# Shaping a minibinder against the Brr2 helicase C-terminal domain

The target is the helicase C-terminal domain of the pre-mRNA-splicing factor Brr2 from Schizosaccharomyces pombe: SLKNFISQRKSTIVFTPDRKVAKQLAFDLVTFSMADEDEYLFSLMENEAFNKVEDAALQQSLKHGIAYISEITSSNDQNIVQYLYRHGLIKVLIASRDVIYSLKAKSNAVIVMGTQYYDGKEHRYIDYPISELLQMLGFTASIGSSELSQVILMTVTTKKEYYKKFLNEPLPMESHLQVWLHDAF

The starting binder has 64 residues: MTSEELYERIEEFIKKNGGILVSPDNPLNYEFVLIAIAIRMGVELSDEQLKKAEKILDKVEKRQ

Predicted complex (target, then binder):
């Protein structure tokens, strides 16, 4: 019954700081799934759009219900991934930070893997702008509908209490949102 | 423990921590998130995978 309940859940979107992490996570999940010895062929393989995927590694990941997209994913493959996602054929969509404004999706859960990116010019890690974090969190479509948490945010120790308050306090009136964004920087 | 018990334990842990997991550089937290994603996908965990997952969760809960 748990397996049946979980298999009927809406998809999860995972945001990563870059394309390398997105691909690595996708294939770690594929490896985990293959150890499960699931012999069912995903009905996705009969889908006309799936057969048109150009990137073989992405297509292999899709066989397990796992997709990853980034700024280097072709327009053809990004369109196919989003099509498959809208039709409930993807369980996990992994998106690099660079595509957060082009992604059109909603999900039951959002996982943000890290809140910093590396700035090559300054040779240091920089916190995501709050606007980008809000964009990522805005992909969750439901509140209180799942037995699992709707949001998971991975961050550094020094930011733990800050983001904990951010996630668990009501969104302020519009007149107060600017104060929150200003204080976050 | 069973897959159902693991599912409930993970959900309780995430809720107790307000949705925050510390440090993307911590391998234990990465593996915890990986397991959480796998369960959401409906992956049936073997007895060995459940034993490993329980050990990871024990360590994550202790460190949070």
């Amino acid at each position: 019954s748990l397996k049946n309940f979980i298999s009927q859940r809406k998809s999860t979107i995972v945001f990563t700081p870059d394309r390398k992490v997105a691909k690595q996570l996708a294939f770690d999940l594929v490896t985990f799934s293959m150890a499960d010895e699931d012999e069912y062929l995903f009905s996705l393989m009969e889908n006309e759009a799936f057969n048109k995927v150009e990137d073989a590694a992405l297509q292999q990941s899709l066989k397990h219900g796992i997709a990853y997209i980034s700024e280097i994913t072709s327009s053809n493959d990004q369109n196919i991934v989003q099509y498959l996602y809208r039709h409930g054929l993807i369980k996990v969509l992994i998106a690099s930070r660079d595509v957060i404004y082009s992604l059109k999706a909603k999900s039951n859960a959002v996982i943000v893997m890290g809140t910093q990116y590396y700035d090559g010019k300054e040779h240091r890690y920089i916190d995501y702008p709050i606007s980008e974090l809000l964009q990522m969190l805005g992909f969750t479509a439901s509140i209180g509908s799942s037995e699992l948490s709707q949001v998971i945010l991975m961050t550094v120790t020094t930011k733990k209490e800050y983001y904990k308050k951010f996630l668990n306090e009501p969104l302020p009136m519009e007149s107060h949102l600017q104060v929150w964004l200003h204080d976050a920087f | 423990m069973t897959s159902e018990e693991l599912y409930e334990r993970i959900e309780e842990f995430i809720k107790k921590n307000g949705g925050i997991l510390v440090s993307p550089d911590n391998p234990l937290n990465y593996e915890f998130v990986l397991i959480a994603i796998a369960i959401r996908m409906g992956v049936e965990l073997s007895d060995e995978q459940l034993k490993k997952a329980e050990k990871i969760l024990d360590k994550v809960e202790k460190r949070q």

The site has two parts. A binder strand pairs with the target strand around Leu153 and Thr155, while the binder's second helix covers a largely hydrophobic patch that includes target Leu25, Leu29, Phe32, Val92 and Ile111. The binder's first helix lies beside the target loop at Leu148 and Ser149.

None of these binders has been made or assayed, so every structure and outcome is computed. Each variant is compared with its parent, the best design up to that point.

## 1. Glutamate 11 to methionine and isoleucine 20 to arginine

Would changing glutamate 11 to methionine and isoleucine 20 to arginine make binding weaker or stronger? Far weaker, the prediction says, so the parent stays.

In the parent, Glu11 on the first helix hydrogen-bonds to the backbone of target Leu148, and Ile20 on the strand nestles among target Leu153, Lys160, Tyr163, Lys164 and Leu167. In the variant the binder repositions: Met11 meets target Ile152 and Trp180, Arg20 meets Asp183 and Phe185, and binder Gly19 loses its backbone bond to Leu153. A positive charge plausibly suits that greasy, lysine-flanked surface poorly, but either substitution could be responsible.

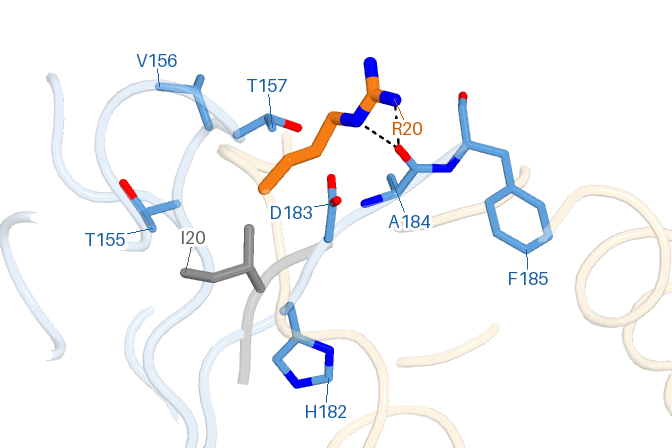
Isoleucine 20 to arginine near target Asp183 and Phe185, with the old binder laid onto the new pose, the old side chain gray, the new one orange and target residues blue. Throughout, dashed lines are the polar contacts of just the one model drawn; only those that persist from model to model count as bonds in the text.

## 2. Glutamate 4 to arginine and glutamate 11 to aspartate

Are glutamate 4 to arginine and glutamate 11 to aspartate together predicted to strengthen or weaken binding? Neither; predicted binding stays about the same, and the parent is kept.

Both lie in the first helix. Glu4 only grazes target Leu2, whereas Arg4 rests on Phe5. The shorter Asp11 gives up target Glu147 and Leu148 but hydrogen-bonds to Gln150. These exchanges may simply balance out.

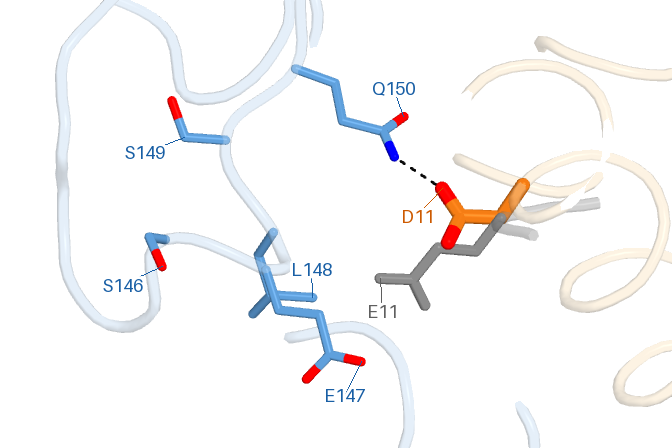
Glutamate 11 to aspartate beside the target stretch from Ser146 to Gln150.

## 3. Proline 24 to aspartate

Does binding rise after changing proline 24 to aspartate? No, it is predicted to stay flat, and the substitution is left behind.

Pro24, in the loop after the strand, leans on target Thr155. Asp24 instead touches Val156 and hydrogen-bonds to both the side chain and backbone of Thr157. New hydrogen bonds need not bring a net gain, perhaps because the carboxylate must shed water and the loop loses proline's stiffness.

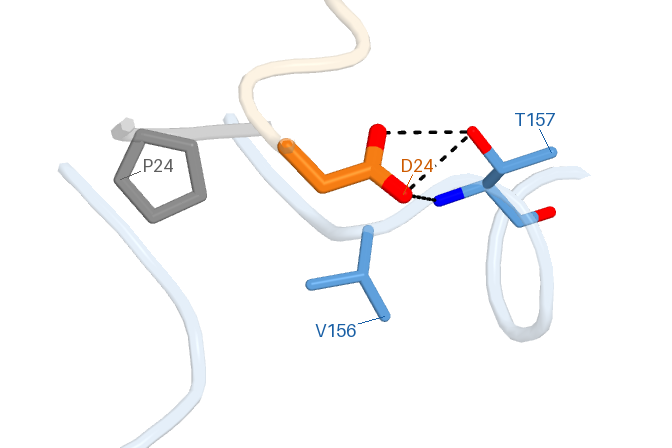
Proline 24 to aspartate next to target Val156 and Thr157, with the old binder laid onto the new pose.

## 4. Glutamate 44 to arginine

Suppose you are weighing glutamate 44 to arginine: does it bind better or worse than the parent? Neither, it is predicted to be about the same, so the parent stands.

This loop residue hydrogen-bonds to target Asp36 through its own backbone, both before and after. A backbone bond can survive a change of side chain, which probably explains why reversing the charge matters so little.

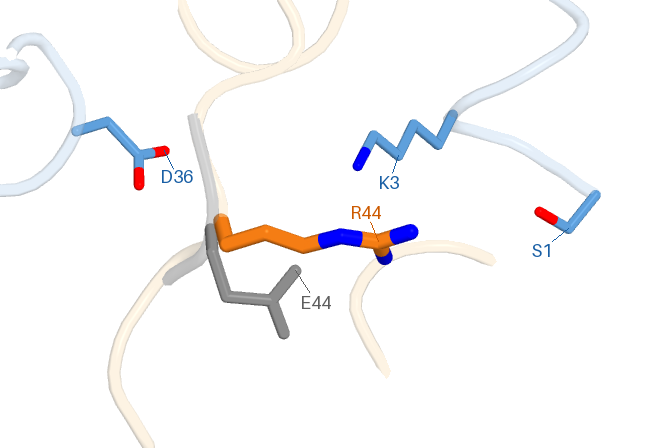
Glutamate 44 to arginine near target Ser1, Lys3 and Asp36.

## 5. Isoleucine 14 to leucine

Would isoleucine 14 to leucine compromise the binder's hold? Unlikely; the modelled hold hardly changes, and Ile14 is retained.

From the first helix, Ile14 touches target Ser149 and Ile152. Leu14 keeps only Ile152, and binder Tyr7 stops resting against target Arg9. An equally large hydrophobic side chain seems to serve well enough.

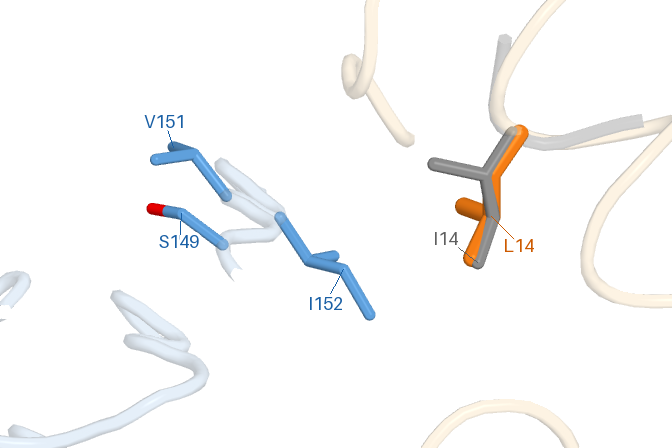
Isoleucine 14 to leucine beside target Ser149, Val151 and Ile152.

## 6. Asparagine 17 to phenylalanine

Does asparagine 17 to phenylalanine impair binding? Yes, predicted binding is impaired, and the variant is dropped.

Asn17, at the end of the first helix, just brushes target Lys160 and Lys164. Phe17 finds no lasting partner, although binder Arg40 gains a hydrogen bond to target Thr12. The contacts do not explain the loss, though an aromatic ring with nowhere to bury itself may be a liability.

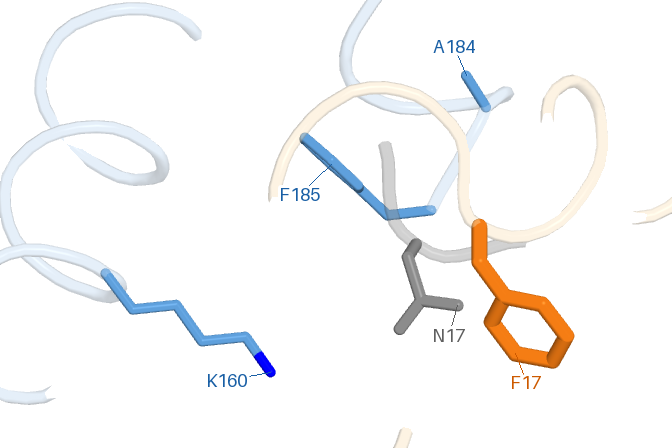
Asparagine 17 to phenylalanine, with target Lys160, Ala184 and Phe185.

## 7. Serine 23 to aspartate

Would the serine 23 to aspartate variant bind more weakly than the parent, or more strongly? More strongly, according to the prediction, and it becomes the new parent.

Just past the strand, Ser23 and Asp23 make the same backbone hydrogen bond with target Thr155, so the contacts leave the gain unexplained. Aspartate often steadies turns and may do so here.

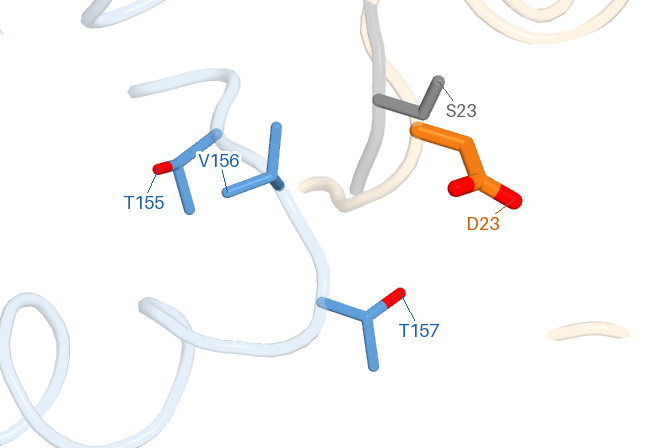
Serine 23 to aspartate alongside target Thr155, Val156 and Thr157.

## 8. Isoleucine 39 to valine

Is isoleucine 39 to valine predicted to strengthen or weaken binding? Neither; the prediction is about level, and the Asp23 parent continues.

Ile39 on the second helix only skims target Ile6 and Arg9, and the smaller Val39 makes no consistent contact. There is apparently little to lose by trimming it.

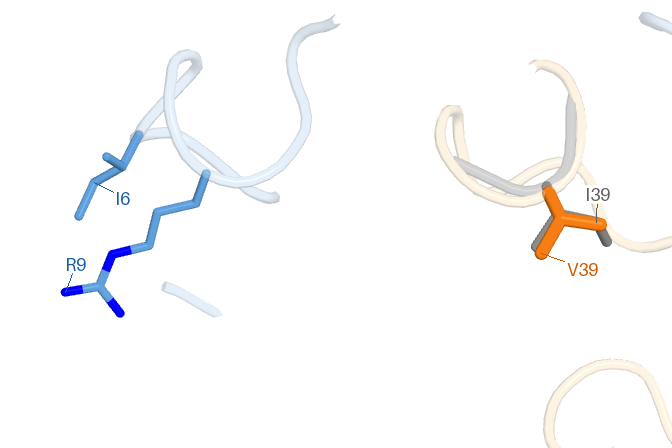
Isoleucine 39 to valine near target Ile6 and Arg9.

## 9. Isoleucine 20 to methionine and isoleucine 39 to tyrosine

Does binding rise with isoleucine 20 to methionine and isoleucine 39 to tyrosine? No, it is predicted to fall, and neither is carried forward.

Met20 keeps most of isoleucine's partners but loses target Tyr163, while Tyr39 has no stable contact. Binder Gly18 also loses its backbone bond to target Asn168, though Arg40 picks up target Thr12 and Ala109. Flexible methionine may suit the strand less than branched isoleucine, but the bulky tyrosine could equally be the cause.

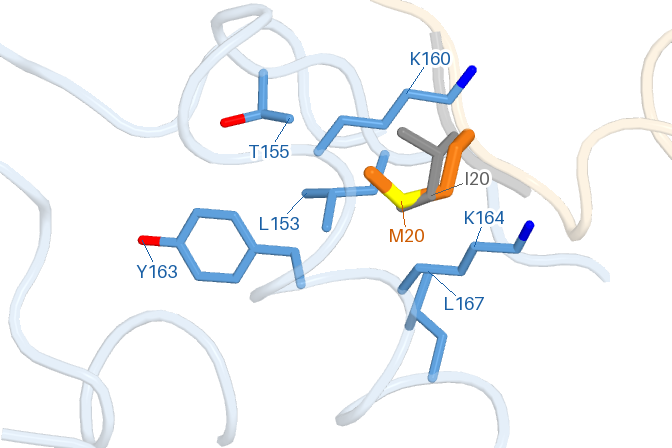
Isoleucine 20 to methionine among target Leu153, Lys160, Tyr163, Lys164 and Leu167.

## 10. Glutamate 44 to leucine

If you were ordering the glutamate 44 to leucine variant, should you expect better or worse binding? Neither; expect about the same, so the parent remains.

In this parent Glu44 only brushes target Leu2, and Leu44 is similarly marginal against Asp36. Binder Leu21 loses touch with target Ile152, without evident cost. With acidic, basic and hydrophobic residues faring alike, this side chain seems peripheral.

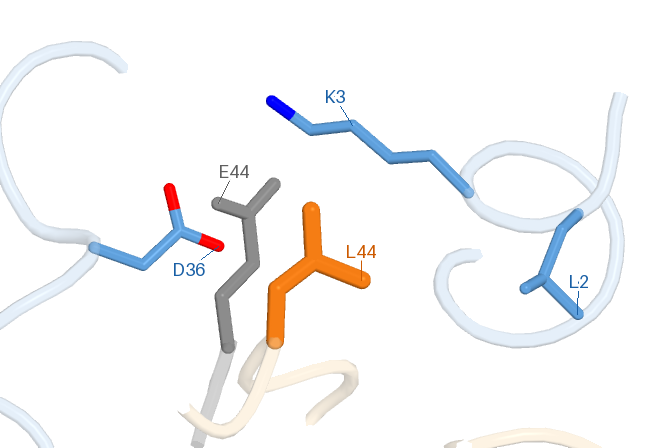
Glutamate 44 to leucine near target Leu2, Lys3 and Asp36.

## 11. Isoleucine 37 to phenylalanine

Would isoleucine 37 to phenylalanine compromise the hold? Yes, severely in the prediction, so Ile37 stays.

Ile37 projects from the second helix into a pocket of target Leu25, Leu29, Val92 and Ile111. Phe37 reaches Val14 and loses Val92 while keeping the rest. Both side chains are hydrophobic, so the likely problem is shape: a broad, rigid ring may crowd a pocket that isoleucine already fills.

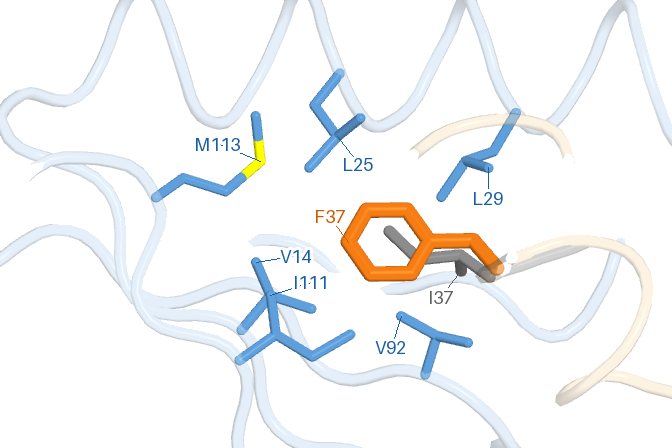
Isoleucine 37 to phenylalanine among target Val14, Leu25, Leu29, Val92, Ile111 and Met113.

## 12. Glycine 19 to proline and valine 22 to isoleucine

Do glycine 19 to proline and valine 22 to isoleucine impair binding? No, they improve predicted binding, and this variant, still carrying Asp23, becomes the parent.

Gly19, just before the strand, makes a backbone bond with target Leu153; Pro19 rests on Val151 instead. Val22 touches target Thr157 and Lys160, whereas Ile22 lies against Ile152 and Met154 and pairs its backbone with Leu153 and Thr155. Binder Ile20 now pairs with target Val151, and Ile14 moves from Ile152 to Gln150 and Val151.

The strand has in effect slid by one residue. Since side chains alternate faces along a strand, this turns position 22 toward a more hydrophobic surface. Proline lacks a backbone NH and may discourage the old pairing, while isoleucine may favor the new one, but neither is tried alone.

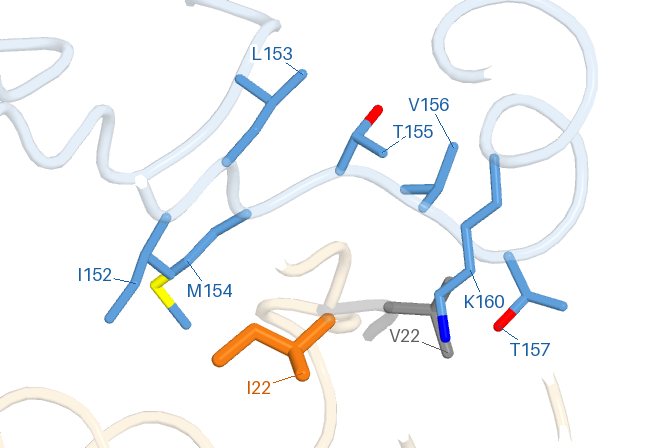
Valine 22 to isoleucine against the target stretch from Ile152 to Thr157, with Lys160 nearby.

## 13. Isoleucine 22 to serine

Would the isoleucine 22 to serine variant bind more weakly or more strongly? Far more weakly, by the prediction, so the parent keeps Ile22.

Ser22 loses isoleucine's packing and backbone bonds, only grazing target Met154, Thr155, Thr157 and Lys160. The binder shifts toward something like its earlier alignment, with Pro19 bonded to target Leu153 and Ile20 against Lys160. A small polar side chain probably cannot anchor the strand over target Ile152 and Met154, and Pro19 does not hold it there unaided.

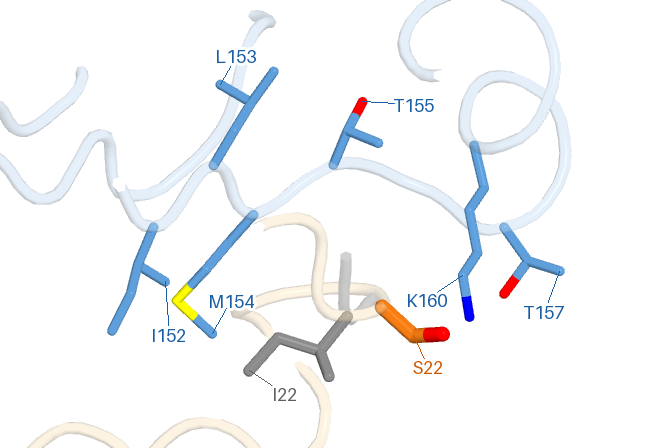
Isoleucine 22 to serine near target Ile152, Met154, Thr155, Thr157 and Lys160.

## 14. Leucine 21 to isoleucine

Is leucine 21 to isoleucine predicted to strengthen or weaken binding? Neither; it comes out about even and is not adopted.

In the realigned strand, Leu21 faces target Leu153, Lys160 and Lys164. Ile21 keeps the lysines but loses Leu153, while binder Arg40 gains contact with target Lys10. The lysines' flexible hydrocarbon stems can probably accommodate either shape.

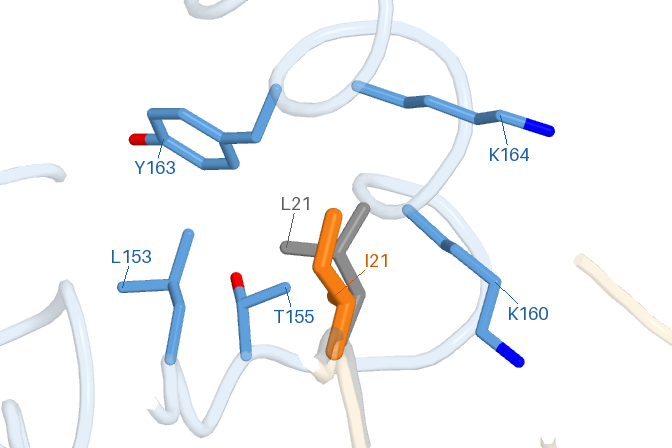
Leucine 21 to isoleucine among target Leu153, Lys160, Tyr163 and Lys164.

## 15. Lysine 15 to asparagine and leucine 21 to isoleucine

Does binding rise with lysine 15 to asparagine and leucine 21 to isoleucine? No, the prediction stays flat, and the parent is unchanged.

Lys15 on the first helix has no regular partner, while Asn15 touches target Leu148. Ile21 again keeps only the target lysines. Elsewhere, binder Pro19 gains target Leu167 and Ile37 loses target Leu25. Since Ile21 alone is neutral, Asn15 appears to add little.

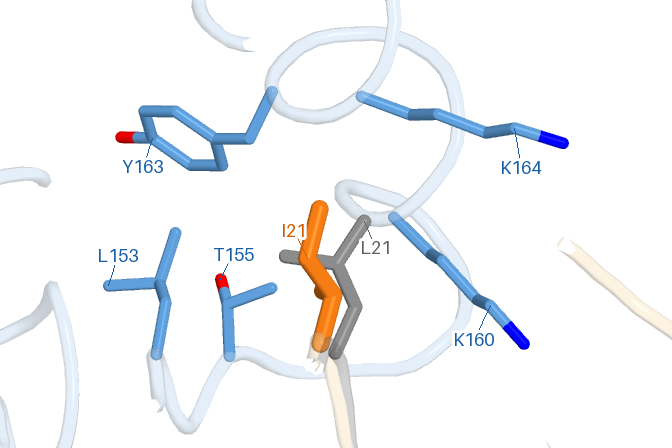
Leucine 21 to isoleucine in the variant with Asn15, beside target Leu153, Lys160 and Lys164.

## The resulting design

The best design is variant 12, which combines glycine 19 to proline, valine 22 to isoleucine and serine 23 to aspartate: MTSEELYERIEEFIKKNGPILIDPDNPLNYEFVLIAIAIRMGVELSDEQLKKAEKILDKVEKRQ

It is predicted to bind far better than the starting binder, and its interface is modelled with confidence.

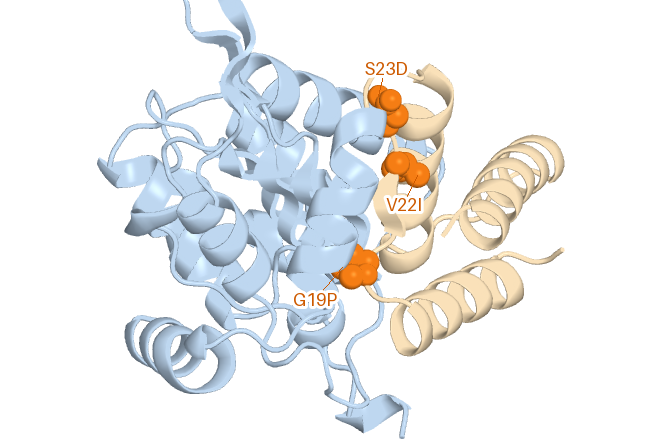
The whole final complex, with the target pale blue, the binder pale orange and the side chains that differ from the start as orange spheres.

## What this target wants

The predictions favor a binder strand whose positions 20 and 22 pair with the backbone of target Val151, Leu153 and Thr155. Position 22 wants a substantial hydrophobic side chain, such as isoleucine, over target Ile152 and Met154, here accompanied by Pro19 on Val151. Position 21 accepts leucine or isoleucine. Aspartate is favored at 23, where in the final model it hydrogen-bonds to target Thr157.

On the second helix, the predictions favor isoleucine at 37. Binder Val33, Leu34, Ala38 and Met41 cover the surrounding hydrophobic patch, Tyr30 hydrogen-bonds to target Asp28, and Arg40 bonds to target Thr12, Asn108 and Ser149, though no variant tests these positions. Position 44 appears tolerant, as does 14 for a similar hydrophobic residue.

The predictions argue against serine at 22 and phenylalanine at 17 or 37. Replacing Ile20 also calls for caution, although both unfavorable variants there carry a second substitution and precede the strand's realignment.